The target was the pilus assembly protein CpaE from Actinomycetes.

Target sequence: MITVEQAKRLRKAGALWVPGAGDRFLVPDRDMDDDVFVVSDMTVEVHDYPGGKVIGFNGTTEWALDSIEQREVIWLPREEQLRTLLGNQFVSLTATGDGYTVRTQAGEYTATDAEQAYAEALLDLLEG

Starting nanobody, numbered sequentially along the chain: DVQLVESGGGLVQAGGSLRVSCAASGRTSSIKAVGWFRQAPGKEREFVAAIYWEVDLIYYADSVKGRFTISRDSAKNTVYLQMNSLKPEDTAVYYCAAAVSLNDFDPGDENDYNYWGQGTQVTVSS

In silico complex, binder last:
């Protein structure tokens, strides 16, 4: 999965999130930093209550998310989303011994996780 | 330096279509993103749409989403804004702007753009 640091760098470069079904995000600085959320047609969330965990639909962590603004969430792009954003810059993905190399027209980017290799490729174009 | 020239503005009836263009010249290799902004009489300038130069990132203001399409032709260093289903409230001077750095960049924030065109008037009659 893309790292939180890489995701923060994407946001800083203006890669603003337009939410869609199946998208992943996290909410920093609200005691939810370790939780990855997924957007669905029904919002699916997990609550901790006395007596056990409760799965909610349609915003049942609503108390925690009701006042969360777009600037308070970090989008975690999937591999296909990162590749789509690269567009015509993307050349190839190659498996290496214990990792992956993404090649673009601008260079090569290697990581143990393919999403992290894609993210570095995209960040080089945006930050560069 | 980057120079930007808008063209294609004019008078059109409500429901009609118009395409405006932003031609870039000078140090065009420095361009990272191009945005369209508009200013109606008596109002502050507002974001319309933005497109990144090297990657497939595009953004629209909610008020134009589904009606306007931004595109680029990098061979001609030109960005287009296709405006369909035009409404009288779309009447404004349309400006293009270029950003040459994406450090702490918000495509909707006019203060993050470095170079600006002179604008082209779009008037939508009811």
């Amino acid at each position: 999965m893309i790292t939180v640091e890489q995701a923060k760098r994407l946001r800083k470069a203006g890669a603003l999130w337009v939410p869609g079904a199946g998208d992943r995000f996290l909410v920093p600085d609200r005691d939810m930093d370790d939780d990855v959320f997924v957007v669905s047609d029904m919002t699916v969330e997990v609550h901790d209550y006395p007596g056990g965990k409760v799965i909610g639909f349609n915003g049942t962590t609503e108390w925690a998310l009701d006042s969360i603004e777009q600037r308070e969430v970090i989008w975690l792009p999937r591999e296909e989303q990162l590749r789509t954003l690269l567009g015509n810059q993307f050349v190839s993905l190659t498996a290496t011994g214990d990792g992956y190399t993404v090649r673009t027209q601008a260079g090569e980017y290697t990581a143990t996780d393919a999403e992290q290799a894609y993210a570095e490729a995209l960040l080089d174009l945006l930050e560069g | 330096d980057v120079q930007l020239v808008e063209s294609g503005g004019g008078l059109v009836q409500a429901g009609g279509s118009l395409r405006v263009s932003c031609a870039a010249s000078g140090r065009t290799s420095s361009i990272k993103a191009v945005g369209w902004f508009r200013q109606a009489p008596g109002k502050e300038r507002e974001f319309v749409a933005a497109i990144y130069w090297e990657v497939d990132l595009i953004y629209y203001a909610d008020s134009v989403k589904g009606r306007f399409t931004i595109s680029r032709d990098s061979a001609k260093n030109t960005v287009y804004l296709q405006m369909n289903s035009l409404k009288p409230e779309d009447t404004a001077v349309y400006y293009c702007a270029a950003a040459v750095s994406l450090n702490d960049f918000d495509p909707g924030d006019e203060n993050d753009y470095n170079y600006w065109g002179q604008g082209t008037q779009v008037t939508v009659s009811s």

Every structure and effect on binding below is a model's prediction, presumably reasonable but never measured.

The first design combined Y52W, D56N, N103R and D104Y. In the binder's CDR2 loop, Tyr52 had hydrogen-bonded to the backbone of target Ala13 and Gly14 and rested on Leu126, while Asp56 lay against Leu85, bonded backbone to backbone. In CDR3, Asn103 had grazed target Lys12, which Asp104 held through packing and a backbone bond. By the score, this design was far inferior to the start, and it could not be placed reliably on the target. The added bulk may have been hard to accommodate, but no single substitution could be blamed.

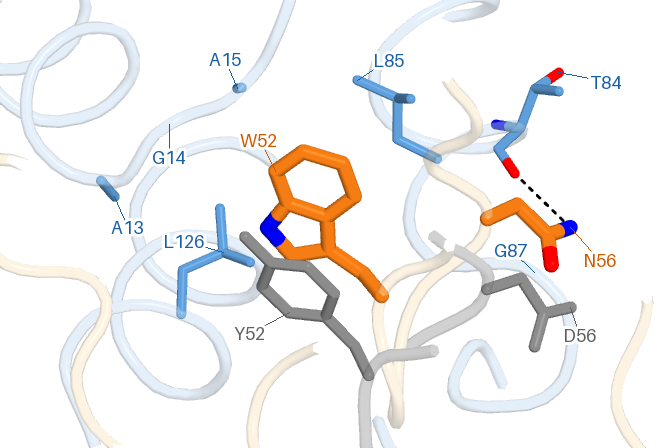
D56N and Y52W near target Ala13, Gly14, Leu85 and Leu126, with old side chains gray, new ones orange and target residues blue. The close-ups each come from a single predicted structure, whose polar contacts are dashed; the description keeps to bonds found in a majority of the models.

With the start still serving as the template, Y52E and D56L changed the same CDR2 pair, facing target Gly14, Leu126 and Leu85. The result was far inferior, with no dependable binding geometry. Burying a charged glutamate where a ring had met Leu126 was a plausible cost, although the new leucine may also have contributed.

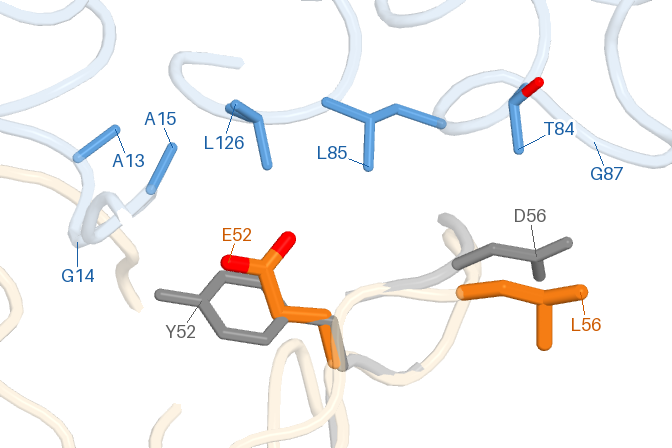
D56L and Y52E laid onto the template's pose, near target Gly14, Leu85 and Leu126.

Next, D56N alone replaced the aspartate lying against target Leu85. The score rated this design superior, and it became the template. Asn56 kept the packing and backbone bond with Leu85 and added a hydrogen bond to the backbone of target Thr84. That probably helped, since an amide can donate a hydrogen to a backbone carbonyl and a carboxylate cannot.

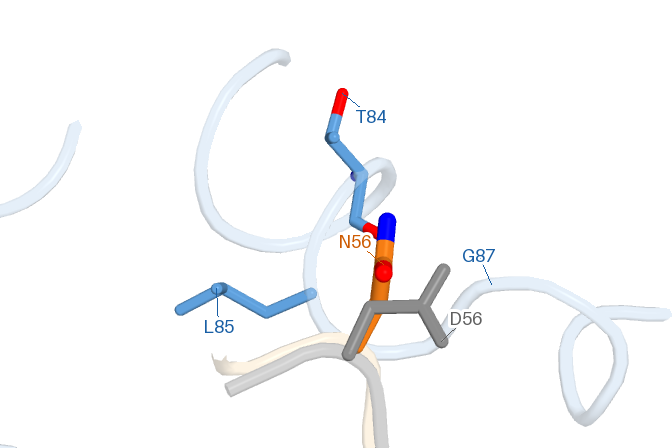
D56N beside target Thr84, Leu85 and Gly87.

Y59L removed a CDR2 tyrosine that had hydrogen-bonded to the backbone of target Leu16 and leaned on Leu16 and Val18. This design was far inferior by the score, and the model found no convincing complex. Leucine is hydrophobic too, so the tyrosine's hydroxyl, flat ring or longer reach seemed to matter.

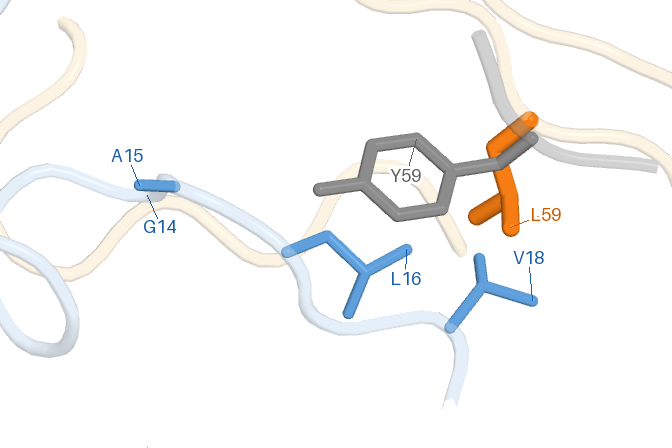
Y59L beside target Gly14, Ala15, Leu16 and Val18.

N56E, L102P, N103G and D112E came together. Binder Asn56 had bonded to target Thr84 and Leu85, Leu102 had engaged the Gly14 backbone and Leu126, and Asn103 had hydrogen-bonded to Lys12; Asp112 had no lasting contact. The combination proved inferior. Glu56 retained Leu85 but lost Thr84, Pro102 only brushed target Glu127 and Gly128, Gly103 made a backbone bond with Glu127, and Glu112 stayed unengaged. The new bond apparently did not repay the losses.

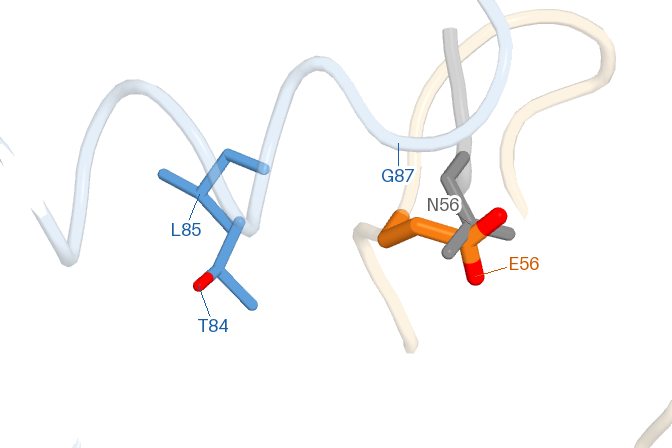
N56E beside target Thr84, Leu85 and Gly87.

Another design paired N56T, at the contact with target Thr84 and Leu85, with P107K, at a CDR3 proline resting on target Leu16. It scored as far inferior, and its placement was uncertain. Branched threonine might have disturbed the backbone pairing, or lysine might have cost the loop a rigid, nonpolar contact.

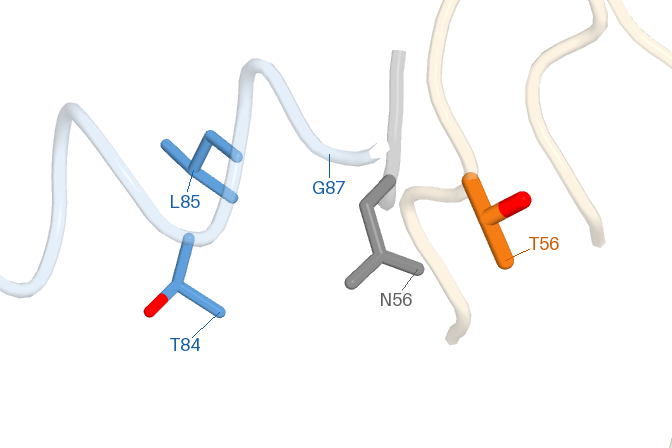
N56T laid onto the template's pose, near target Thr84, Leu85 and Gly87.

Y52F and L102P altered two binder residues that each hydrogen-bonded to the backbone of target Gly14 and pressed against Leu126. This pair was superior by the score and joined Asn56 in the template. Phe52 still sat on Gly14 and Leu126, whereas Pro102 only skimmed Leu126 and Glu127. Elsewhere, binder Lys32 gained hydrogen bonds to the target backbone at Ala13 and Leu126, as did Tyr59 at Gly14. The hydroxyl at 52 thus looked dispensable, and the gain may have come from the interface resettling, though neither substitution was tested alone.

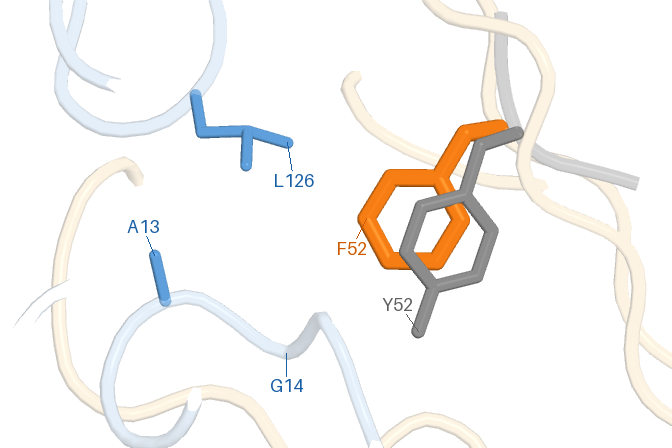
Y52F beside target Ala13, Gly14 and Leu126.

D104L and D106S removed two CDR3 aspartates, the first lying against target Lys12 and the second just reaching Leu16. The design came out far inferior, without a trustworthy pose. The aspartates may have supported the loop's shape or supplied useful negative charge near Lys12.

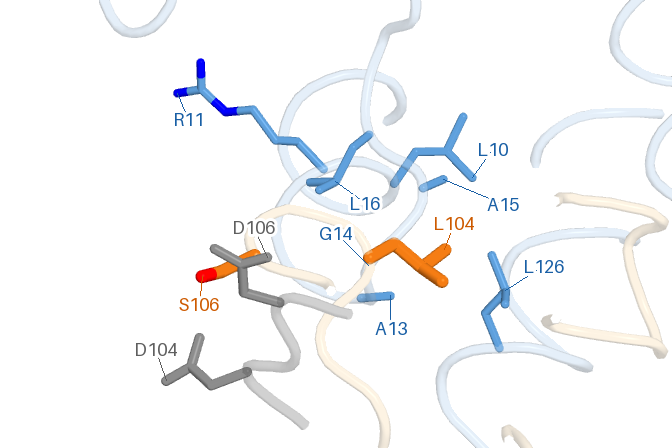
D104L and D106S laid onto the template's pose, near target Arg11, Gly14 and Leu16.

Then came E54R, N56E, P102L and N103D. In the template, Glu54 hydrogen-bonded to target Gln89, Asn56 held Thr84 and Leu85, Pro102 skimmed Leu126 and Glu127, and Asn103 had no stable partner. The score judged this design superior, and all four substitutions were carried forward. Asp103 formed a salt bridge with target Lys12, and the restored Leu102 nestled against Ala13 and Leu126. Glu56 kept only the Leu85 contacts, Arg54 touched the target lightly, and the recently gained bonds from binder Lys32 and Tyr59 disappeared. The charge pair and leucine packing plausibly outweighed those losses, but their shares could not be separated.

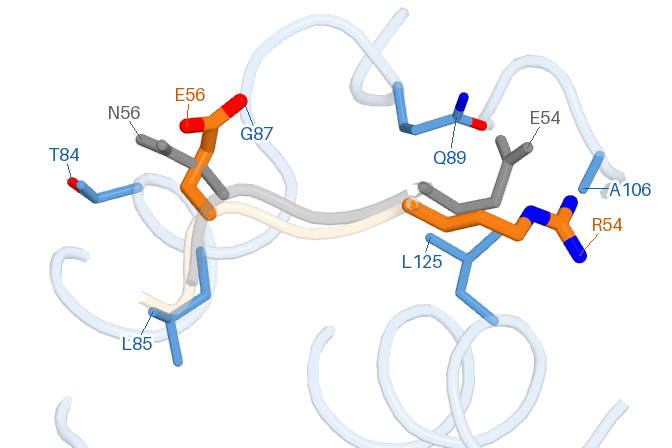
N56E and E54R near target Thr84, Leu85, Gln89, Ala106 and Leu125.

The following design carried V34I, L102P, D103Y and D112E. Binder Leu102 had covered target Ala13 and Leu126 and Asp103 had paired with Lys12, while Val34 and Asp112 made no persistent contact. It was inferior to the template. Pro102 made only glancing contact, and the other new residues made none that lasted. Binder Lys32 regained its bonds and Leu57 reached target Leu126, but Val55 lost Leu126, Asp104 its backbone bond with Lys12, and Pro107 its packing on Gly14. This fit the idea that Leu102 and Asp103 were useful together.

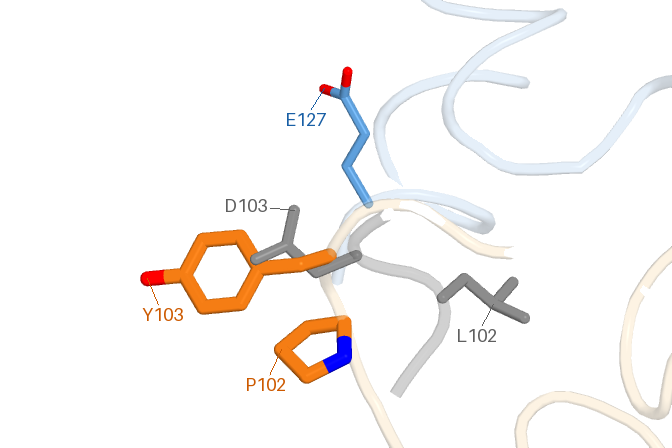
L102P and D103Y near target Glu127, with the old binder laid onto the new pose.

R54K exchanged one positive side chain for another where the binder grazed target Gln89, Ala106 and Leu125. The two designs were comparable by the score, so the template kept arginine. Lys54 brushed target Leu86, Gln89 and Leu125, suggesting that either flexible cation suited this peripheral spot.

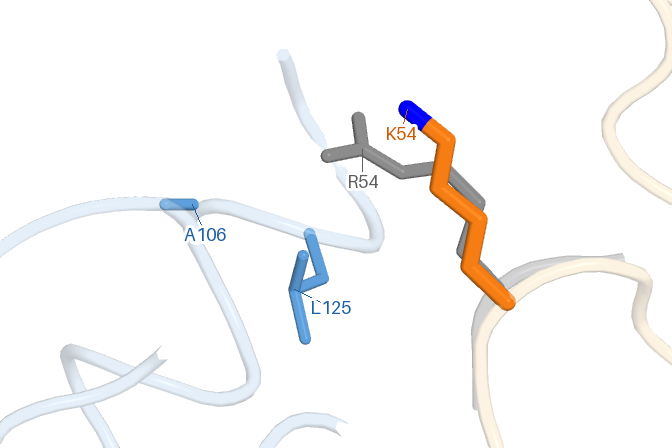
R54K beside target Ala106 and Leu125.

R54Y, E56L, Y59V and F105L spanned both loops. Besides the lightly engaged Arg54, they replaced Glu56 on target Leu85, Tyr59 on Leu16, and Phe105, whose backbone bonded to those of Lys12 and Gly14. A far inferior design resulted, with no credible docked arrangement. Losing Tyr59 had been costly before and might have sufficed here.

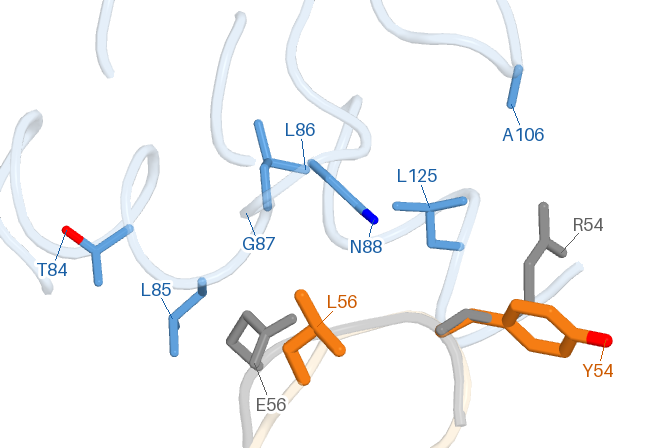
E56L and R54Y laid onto the template's pose, near target Leu85, Ala106 and Leu125.

V55M lengthened a CDR2 side chain tucked among target Leu122, Leu125 and Leu126. By the score it was far inferior, and the model could not settle on a pose. Compact valine probably fit this hydrophobic helix face too closely to leave room for methionine.

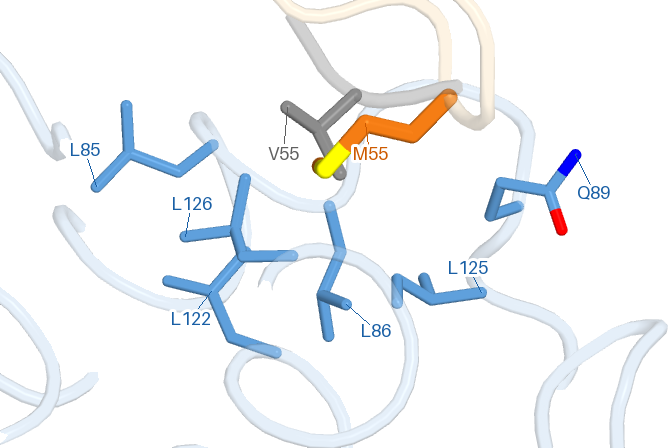
V55M among target Leu85, Leu122, Leu125 and Leu126.

R54W put a large aromatic group where arginine had just reached target Gln89, Ala106 and Leu125. This design was also far inferior and lacked a reliable pose. Such light contacts did not explain the drop, though a rigid ring may have crowded an edge where flexible, charged residues could turn toward water.

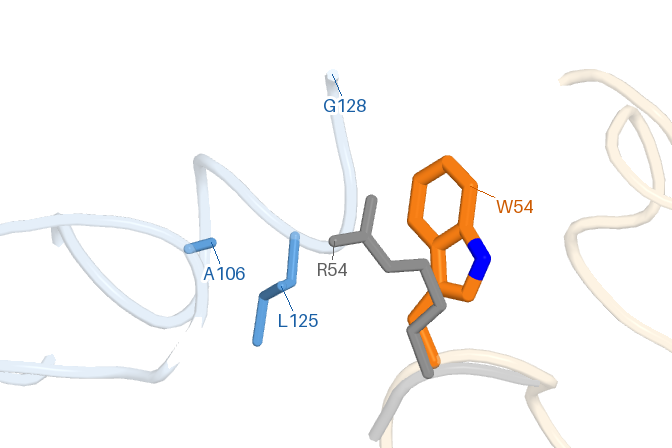
R54W laid onto the template's pose, near target Ala106, Leu125 and Gly128.

Y59R, L102P, D103P and F105L changed the binder's tyrosine on target Leu16, its leucine on Ala13 and Leu126, its salt bridge to Lys12, and a backbone partner of Lys12 and Gly14. The score marked the design as far inferior, and no clear complex emerged. Adjacent prolines may have distorted CDR3, compounding the loss of Tyr59 and the charge pair.

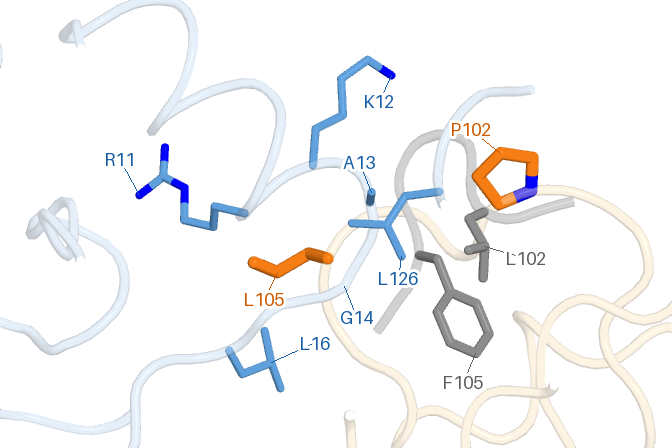
F105L and L102P laid onto the template's pose, near target Lys12, Gly14, Leu16 and Leu126.

The best design overall was therefore the ninth, which differed from the start by Y52F, E54R, D56E and N103D. It was far superior to the start by the score, although its predicted interface was only moderately confident.

Final sequence: DVQLVESGGGLVQAGGSLRVSCAASGRTSSIKAVGWFRQAPGKEREFVAAIFWRVELIYYADSVKGRFTISRDSAKNTVYLQMNSLKPEDTAVYYCAAAVSLDDFDPGDENDYNYWGQGTQVTVSS

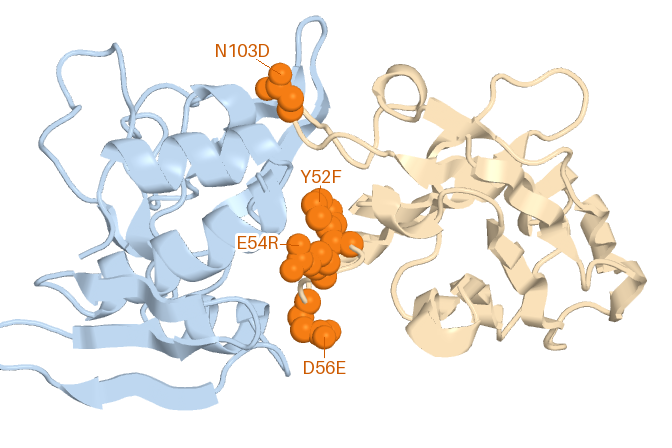
The final complex, with the target pale blue, the binder pale orange and side chains that differ from the start as orange spheres.

Taken together, the predictions favored a binder that combined hydrophobic packing with hydrogen bonds to CpaE's exposed backbone. In CDR2, that meant a phenyl ring at 52 against target Gly14 and Leu126, a compact valine at 55 among the helix leucines, leucine at 57 on Ala15 and Leu85, and tyrosine at 59 on Leu16. Position 56 paired with the backbone of target Leu85 whether it was aspartate, asparagine or glutamate, and 54 suited a flexible, charged residue.

In CDR3, the favored combination was Leu102 on target Ala13 and Leu126, Asp103 opposite Lys12, backbone bonds from Asp104 and Phe105 to the stretch from Lys12 to Gly14, and Pro107 on Gly14 and Leu16. Lys32 in CDR1 added a bond to the backbone of target Gly128. For predicted binding, the clearest things to avoid were leucine at 59, methionine at 55 and tryptophan at 54. Tryptophan or glutamate at 52 and replacements at 104 through 107 also looked risky, though they were only tried alongside other substitutions.